A minibinder for an ATP-binding protein

The binder covers a surface of an ATP-binding protein where an exposed β-strand runs beside a helix bearing hydrophobic side chains and arginines. The 71-residue minibinder pairs its second strand with the target's strand and lays its first helix against the target's helix.

Target sequence: MTKVLYGQEHLASFDTTRAVQLRLLDGPLDLAWKHSSMTSDFIAEMIALRFRPSKRRYNQVRHDISYLTNELIENAIKFRASGEIAIEAVAEGDNFKMRVSNFVDRETAIKFQQLLSNITQGDPSDLLIQQIEASAATIGSGSGLGLLTLMSDYQADLAWLFEEDSPRNRAKLETYAAMPISPS

Starting binder: RKLRAVMFEYKNGKLLWAFEVTYNVDDDDDDDDDDDELVAEAFDAFRALFRKLKASVDDDVTVVLVISEED

Folding the sequences together gives this model.
Amino acid sequence: MTKVLYGQEHLASFDTTRAVQLRLLDGPLDLAWKHSSMTSDFIAEMIALRFRPSKRRYNQVRHDISYLTNELIENAIKFRASGEIAIEAVAEGDNFKMRVSNFVDRETAIKFQQLLSNITQGDPSDLLIQQIEASAATIGSGSGLGLLTLMSDYQADLAWLFEEDSPRNRAKLETYAAMPISPS
Amino acid sequence: RKLRAVMFEYKNGKLLWAFEVTYNVDDDDDDDDDDDELVAEAFDAFRALFRKLKASVDDDVTVVLVISEED
Repeated sequence: MTKVLYGQEHLASFDTTRAVQLRLLDGPLDLAWKHSSMTSDFIAEMIALRFRPSKRRYNQVRHDISYLTNELIENAIKFRASGEIAIEAVAEGDNFKMRVSNFVDRETAIKFQQLLSNITQGDPSDLLIQQIEASAATIGSGSGLGLLTLMSDYQADLAWLFEEDSPRNRAKLETYAAMPISPS
Repeated sequence: RKLRAVMFEYKNGKLLWAFEVTYNVDDDDDDDDDDDELVAEAFDAFRALFRKLKASVDDDVTVVLVISEED
């Protein structure tokens, strides 16, 4: 099995025993992409519940997590091949951590890897400005902007692991994210 | 304690998708009152998600929610 990693390598080690675990199983019909925001809001809510003694912290955690999760979940739904989408999310200390697993067909995987090579090399803030001006990326012009915004403005550490699934002519994509959350 | 919720969407007798959530309420405190309140709020969040989803689909779509608690 060939594995290719992009981004922050240390993120690919992830313990989710206390996580919110969510699985999306689709049938032959196209799932409504309109569910991504409801899913992200729900995950943010479930994580934030543990901070509810402080209403200010509850609202801040919910807001910060909702944006990050929505971006990653939208990508997973938008570019998926047939198969399960698995989402695991947890707050550990002052960090939110998330893993999204989905399958992508081989053509999509190649295009996304090209995007990832571009956005993981260099300063995210500079790349964000260049991407806005260029409108160049085929598969992920919107995805590239969102990902660069997460790394630049939200201080998110991101990683992507591709594992080839040759029998089905697809790859399994695991997307990892870590973002600081306010402790107060 | 572990909460599990499963939601299903059907149209014309076919499963469109299934949505399964597991939420671990395990806490080192062992204070049952804190766990009970967190569990109740988690159930409310599951029901709120169900209501939003049901409101977002056509009338010919059936949405089912099943909630359970596991050890």

All structures and binding outcomes described here come from computation, not from measurement. Each design mutates the parent, meaning the best binder so far, and its mutations are discarded unless it becomes the new parent.

The first design is p.Phe19Glu. In the binder's pairing strand, Phe19 rests against target Leu22, Leu24 and Thr39. Predicted binding is far weaker. The model finds no reliable pose, probably because a carboxylate is costly to bury among leucines.

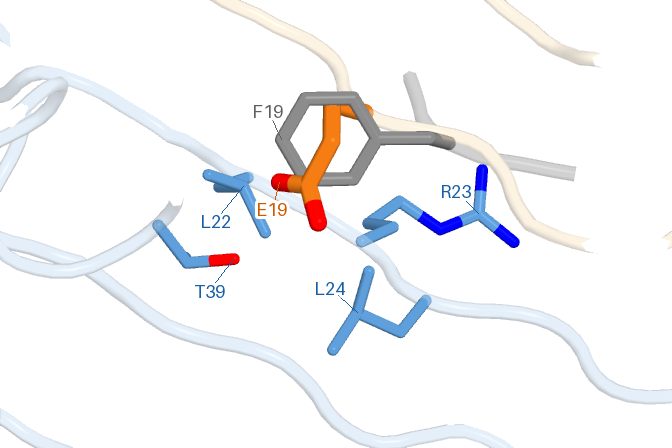
p.Phe19Glu laid onto the parent's pose, with the old side chain gray, the new one orange, and target Leu22, Arg23, Leu24 and Thr39 blue. Here and below, any dashes link polar atoms that lie close in one sampled model; a bond that most other predictions lack is treated as absent in the text.

The mutation p.Ala45Tyr enlarges a helix residue that only grazes target Phe42, Glu45 and Met46. This design is less likely to bind, by the model. No convincing complex forms, which suggests too little room between the helices for a ring.

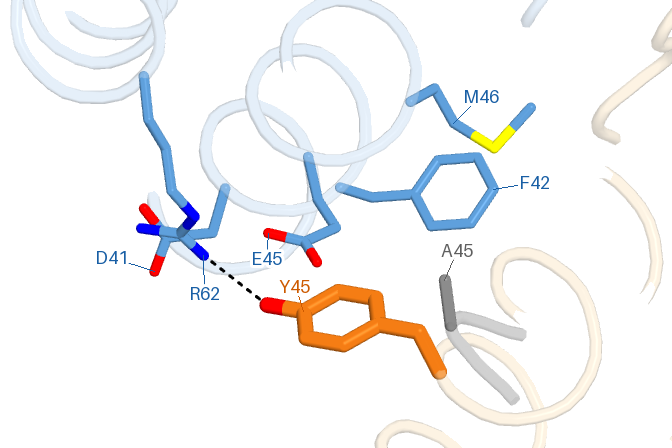
p.Ala45Tyr near target Phe42, Glu45 and Met46.

Next comes p.Val21Leu + p.Glu37Gln + p.Lys52Glu. The binder's strand residue Val21 touches target Leu22 and Phe42, while in its helix Glu37 forms a salt bridge with target Arg52 and Lys52 brushes target Met38. The combination is predicted to weaken binding. Its pose is uncertain, and no single mutation can be blamed.

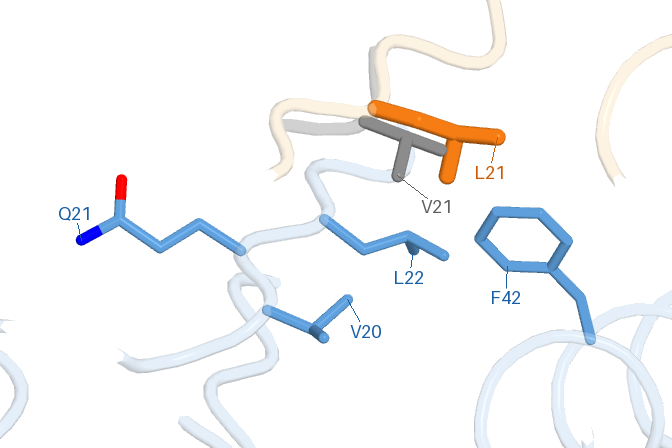
p.Val21Leu with target Val20, Gln21, Leu22 and Phe42.

The design p.Glu20Pro + p.Glu37Arg + p.Glu41Phe replaces three glutamates. Binder Glu20 holds target Arg23 by backbone hydrogen bonding and a salt bridge, and the two in the helix pair with target Arg52. It is expected to be a much weaker binder and cannot be placed reliably. Proline lacks the amide hydrogen used in strand pairing, and the charge pairs are removed too, so either may contribute.

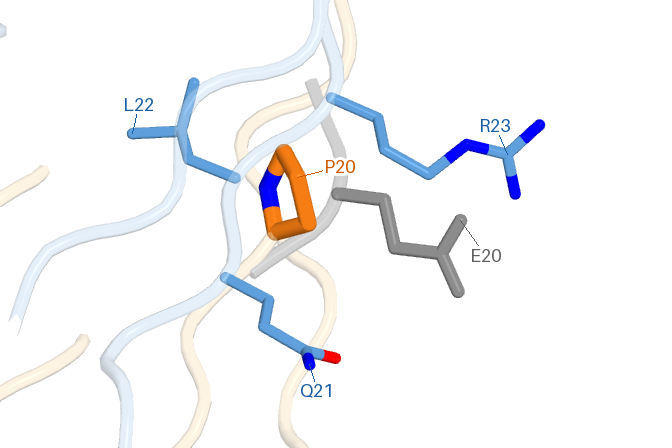
p.Glu20Pro laid onto the parent's pose, beside target Gln21, Leu22 and Arg23.

In p.Leu49His, the mutated helix residue lies against target Met38 and Phe42. Predicted binding is stronger, and this design becomes the parent. Histidine keeps both partners, and its flat, partly polar ring may suit the spot beside the phenylalanine. Contacts also shift elsewhere, with binder Trp17 moving from target Leu31 to Ala32, so the cause may not be local.

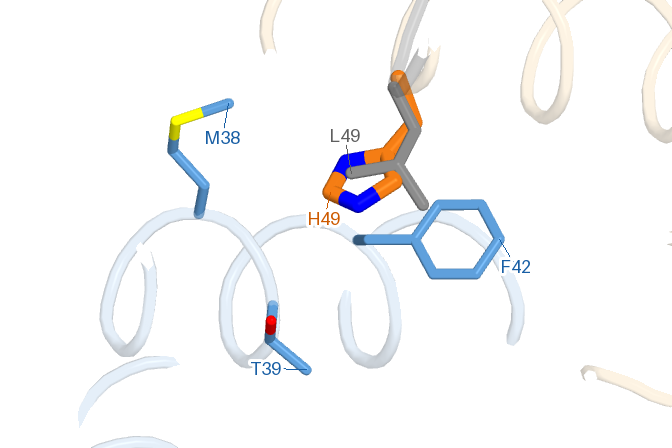
p.Leu49His with target Met38, Thr39 and Phe42.

The mutation p.Val21Ala trims the strand residue that, in this parent, packs against target Phe42. The result is inferior by the score. Alanine scarcely reaches the ring, so the missing methyl groups probably leave a gap in the hydrophobic packing.

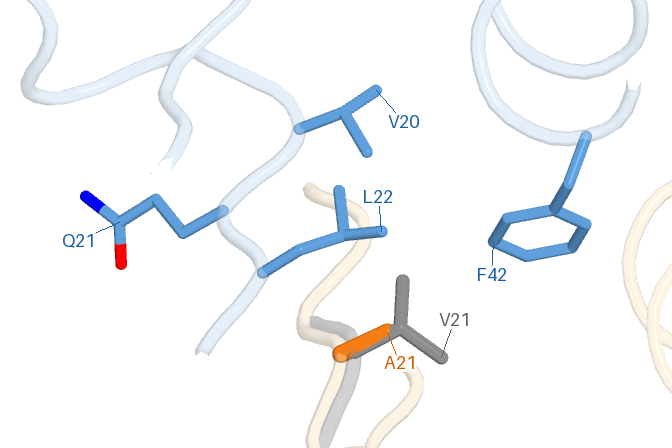
p.Val21Ala with target Val20, Gln21, Leu22 and Phe42.

In the binder's helix, p.Leu38Thr replaces a leucine touching target Leu49, Arg50 and Arg52. It is predicted to weaken binding. Threonine makes no lasting contact, and hydrogen bonds from binder Tyr23 and Asn24 to the target helix disappear. The side chain seems too short to span the gap.

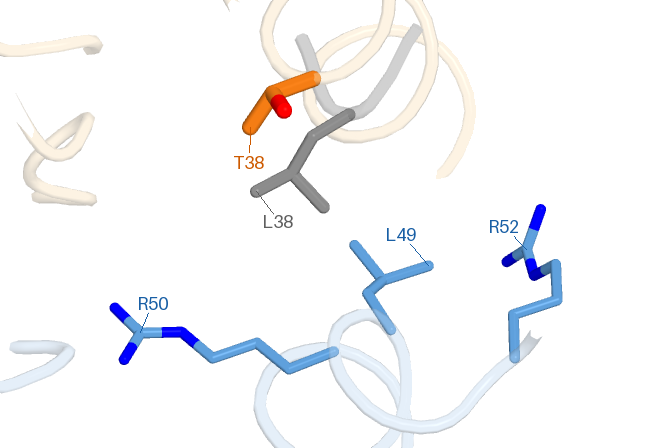
p.Leu38Thr with target Leu49, Arg50 and Arg52.

The design p.Leu38Glu replaces the same leucine with an acid. Predicted binding is about the same, and the parent is retained. Glutamate forms a salt bridge with target Arg50, which may offset the lost packing and some lost hydrogen bonding nearby.

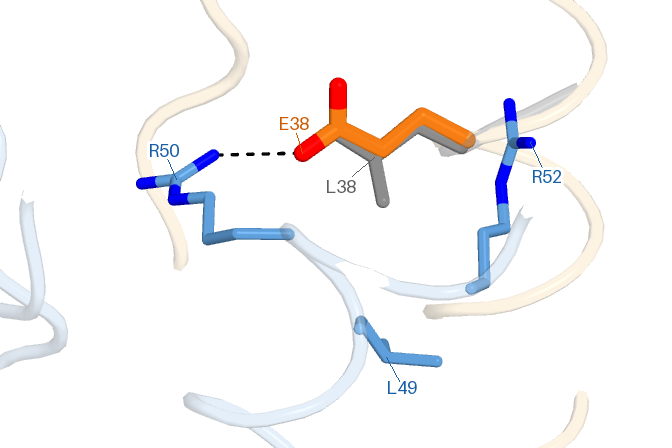
p.Leu38Glu with target Leu49, Arg50 and Arg52.

Near the start of the pairing strand, p.Trp17Val removes a ring that contacts target Leu24, Ala32 and Ile77. This design is far less likely to bind, by the model. Valine touches target Leu29 instead, but the contacts alone do not explain so large a penalty.

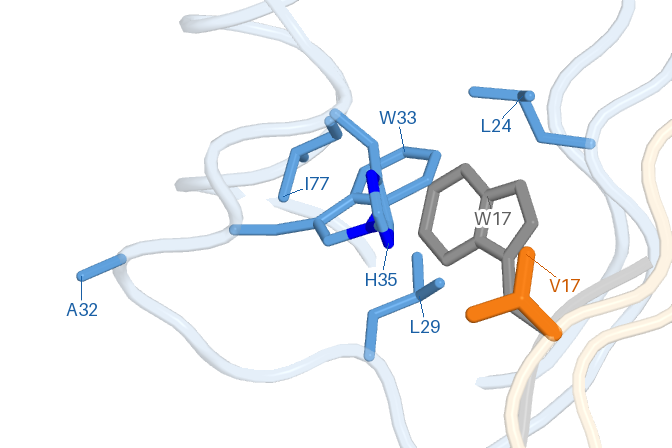
p.Trp17Val among target Leu24, Leu29, Ala32 and Ile77.

The mutation p.Ala45Pro returns to the helix alanine lying just at the surface of target Phe42, Glu45 and Met46. It is far inferior by the score. Proline packs against target Phe42, Met46 and Leu49, yet binder Asn24 loses its hydrogen bonds to target Thr17 and Arg50. Proline probably distorts the helix, a cost that closer contact does not repay.

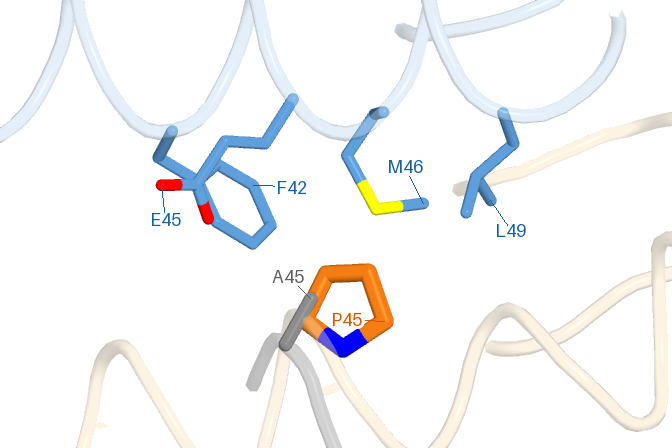
p.Ala45Pro with target Phe42, Glu45, Met46 and Leu49.

In p.Tyr23Val, the original strand residue touches target Val20 and Met46 and hydrogen-bonds to the latter's backbone. Predicted binding is much weaker. Valine keeps both packing partners but lacks that bond, and binder Asn24 releases target Arg50. Hydrophobic contact alone appears insufficient here.

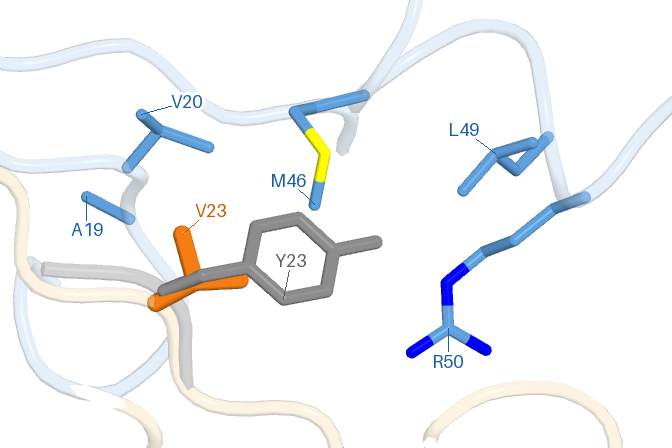
p.Tyr23Val near target Val20, Met46 and Arg50.

The next design is p.Glu20Lys + p.Ser56Thr + p.Val57His. Binder Glu20 pairs with target Arg23, while around the end of the binder's helix Ser56 touches target Met38 and Val57 grazes target His35. It is expected to be a weaker binder. Lysine keeps the backbone pairing and reaches target Leu25 but loses the salt bridge, and the other two positions keep their contacts. Charge reversal is a plausible cause, though it is not tested alone.

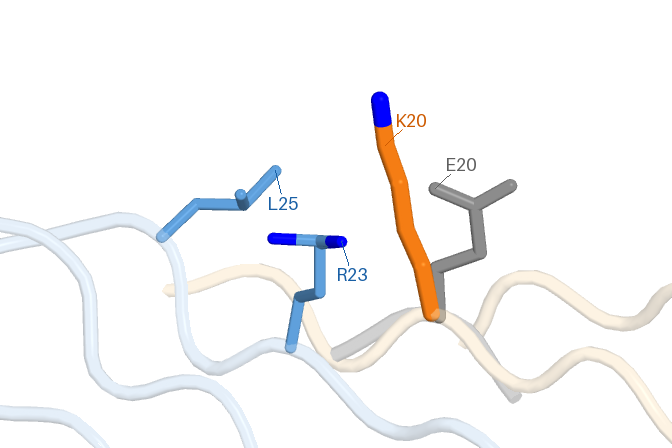
p.Glu20Lys with target Arg23 and Leu25.

The design p.Ala18Met + p.Phe19Glu + p.Leu38Met alters an alanine paired with the backbone of target Leu25, the phenylalanine on target Leu22 and Leu24, and the leucine against target Leu49, Arg50 and Arg52. It is predicted to weaken binding greatly. No dependable pose emerges, as with p.Phe19Glu alone, so that mutation may be sufficient explanation.

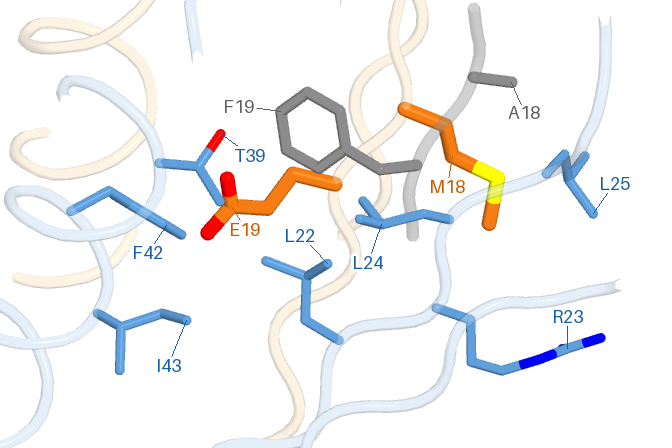
p.Ala18Met + p.Phe19Glu laid onto the parent's pose, near target Leu22, Leu24, Leu25 and Phe42.

The mutation p.Trp17Pro again replaces the strand tryptophan that meets target Leu24, Ala32 and Ile77. The design is more likely to bind, by the model, and becomes the parent. Proline rests on target Leu25, and the binder's first strand gains contacts, Met7 with target Leu31 and Glu9 with target Pro28 and Leu29. Since valine fared badly, smaller size is unlikely to be the reason. Proline may instead shape the backbone so that the first strand can reach the target loop.

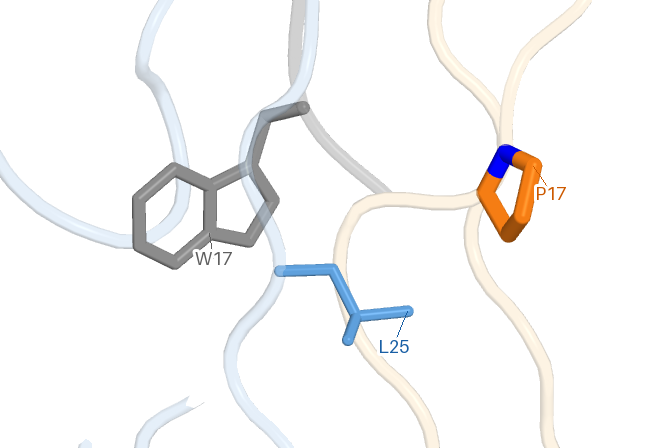
p.Trp17Pro beside target Leu25, with the old binder laid onto the new pose.

With p.Tyr23Asp, an acid replaces the tyrosine that lies on target Val20 and Met46 and bonds to the Met46 backbone. This is expected to be a far weaker binder. Aspartate still touches both residues, but that bond is gone, as are those from the backbone of binder Asn24 and Val25 to target Arg50. Like valine, it probably lacks the reach to hold this region in place.

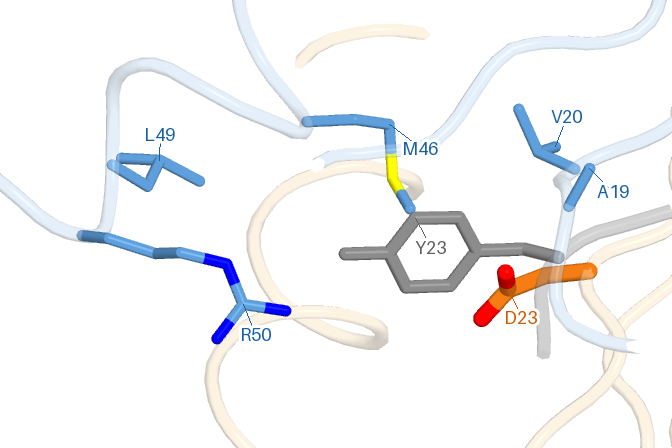
p.Tyr23Asp near target Val20, Met46 and Arg50.

In p.Asp31Ser + p.Glu41Leu + p.Lys52Arg, the binder's loop residue Asp31 has no stable target contact. In its helix, Glu41 touches target Leu49 and forms a salt bridge with target Arg52, while Lys52 skims target Met38. The design is superior by the score, and all three mutations are carried forward. Leu41 gives up the salt bridge but packs against the same target residues, and the other two positions gain no contacts. Better hydrophobic packing is a reasonable guess, but the credit cannot be assigned.

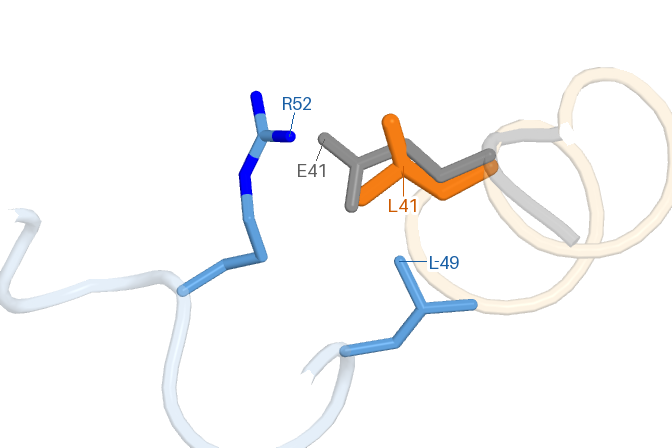
p.Glu41Leu with target Leu49 and Arg52.

The mutation p.Thr22Glu changes a strand residue whose backbone pairs with target Gln21. Predicted binding is weaker. The pairing survives, but distant binder Glu9 loses contact with target Gly27 and its bonds to the backbone of target Asp30 and Leu31. The local contacts do not explain this.

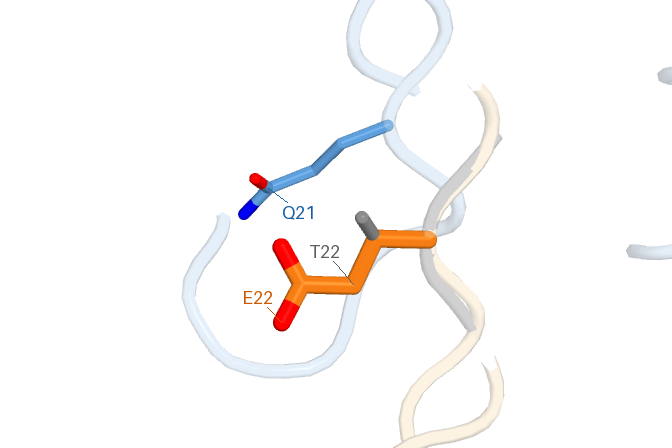
p.Thr22Glu beside target Gln21.

The best design overall carries p.Trp17Pro + p.Asp31Ser + p.Glu41Leu + p.Leu49His + p.Lys52Arg. Its predicted binding is far stronger than that of the starting binder, and its interface is modelled with confidence.

Final binder: RKLRAVMFEYKNGKLLPAFEVTYNVDDDDDSDDDDDELVALAFDAFRAHFRRLKASVDDDVTVVLVISEED

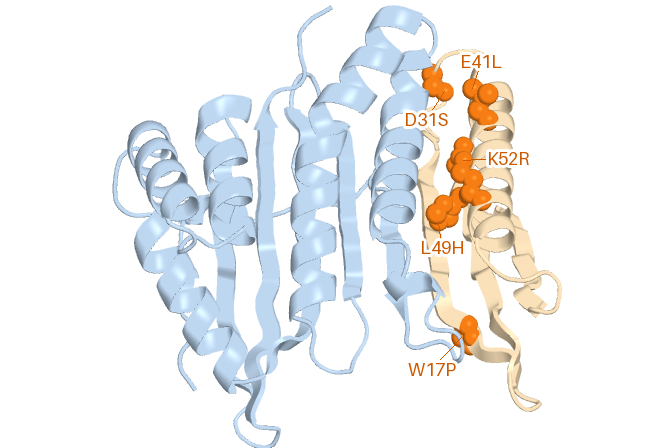
The final complex, with the target pale blue, the binder pale orange and side chains that differ from the start as orange spheres.

For this target, the predictions favor a binder strand whose positions 18, 20 and 22 pair with the backbone of target Leu25, Arg23 and Gln21. Along that strand they favor hydrophobic Phe19 and Val21 against target Leu22 and Phe42, the long aromatic Tyr23 against target Met46, threonine over glutamate at 22, and probably an acid at 20 facing target Arg23. Proline is preferred at binder position 17, where it accompanies new contacts between the first strand and the target loop.

In the binder's helix, the predictions favor a side chain with reach at 38, either leucine or glutamate, a small alanine at 45 and histidine at 49, with leucine at 41 supported only in combination. The changes to avoid in the binder are an acid at 19, shorter side chains at 21, 23 or 38, valine at 17, and tyrosine or proline at 45.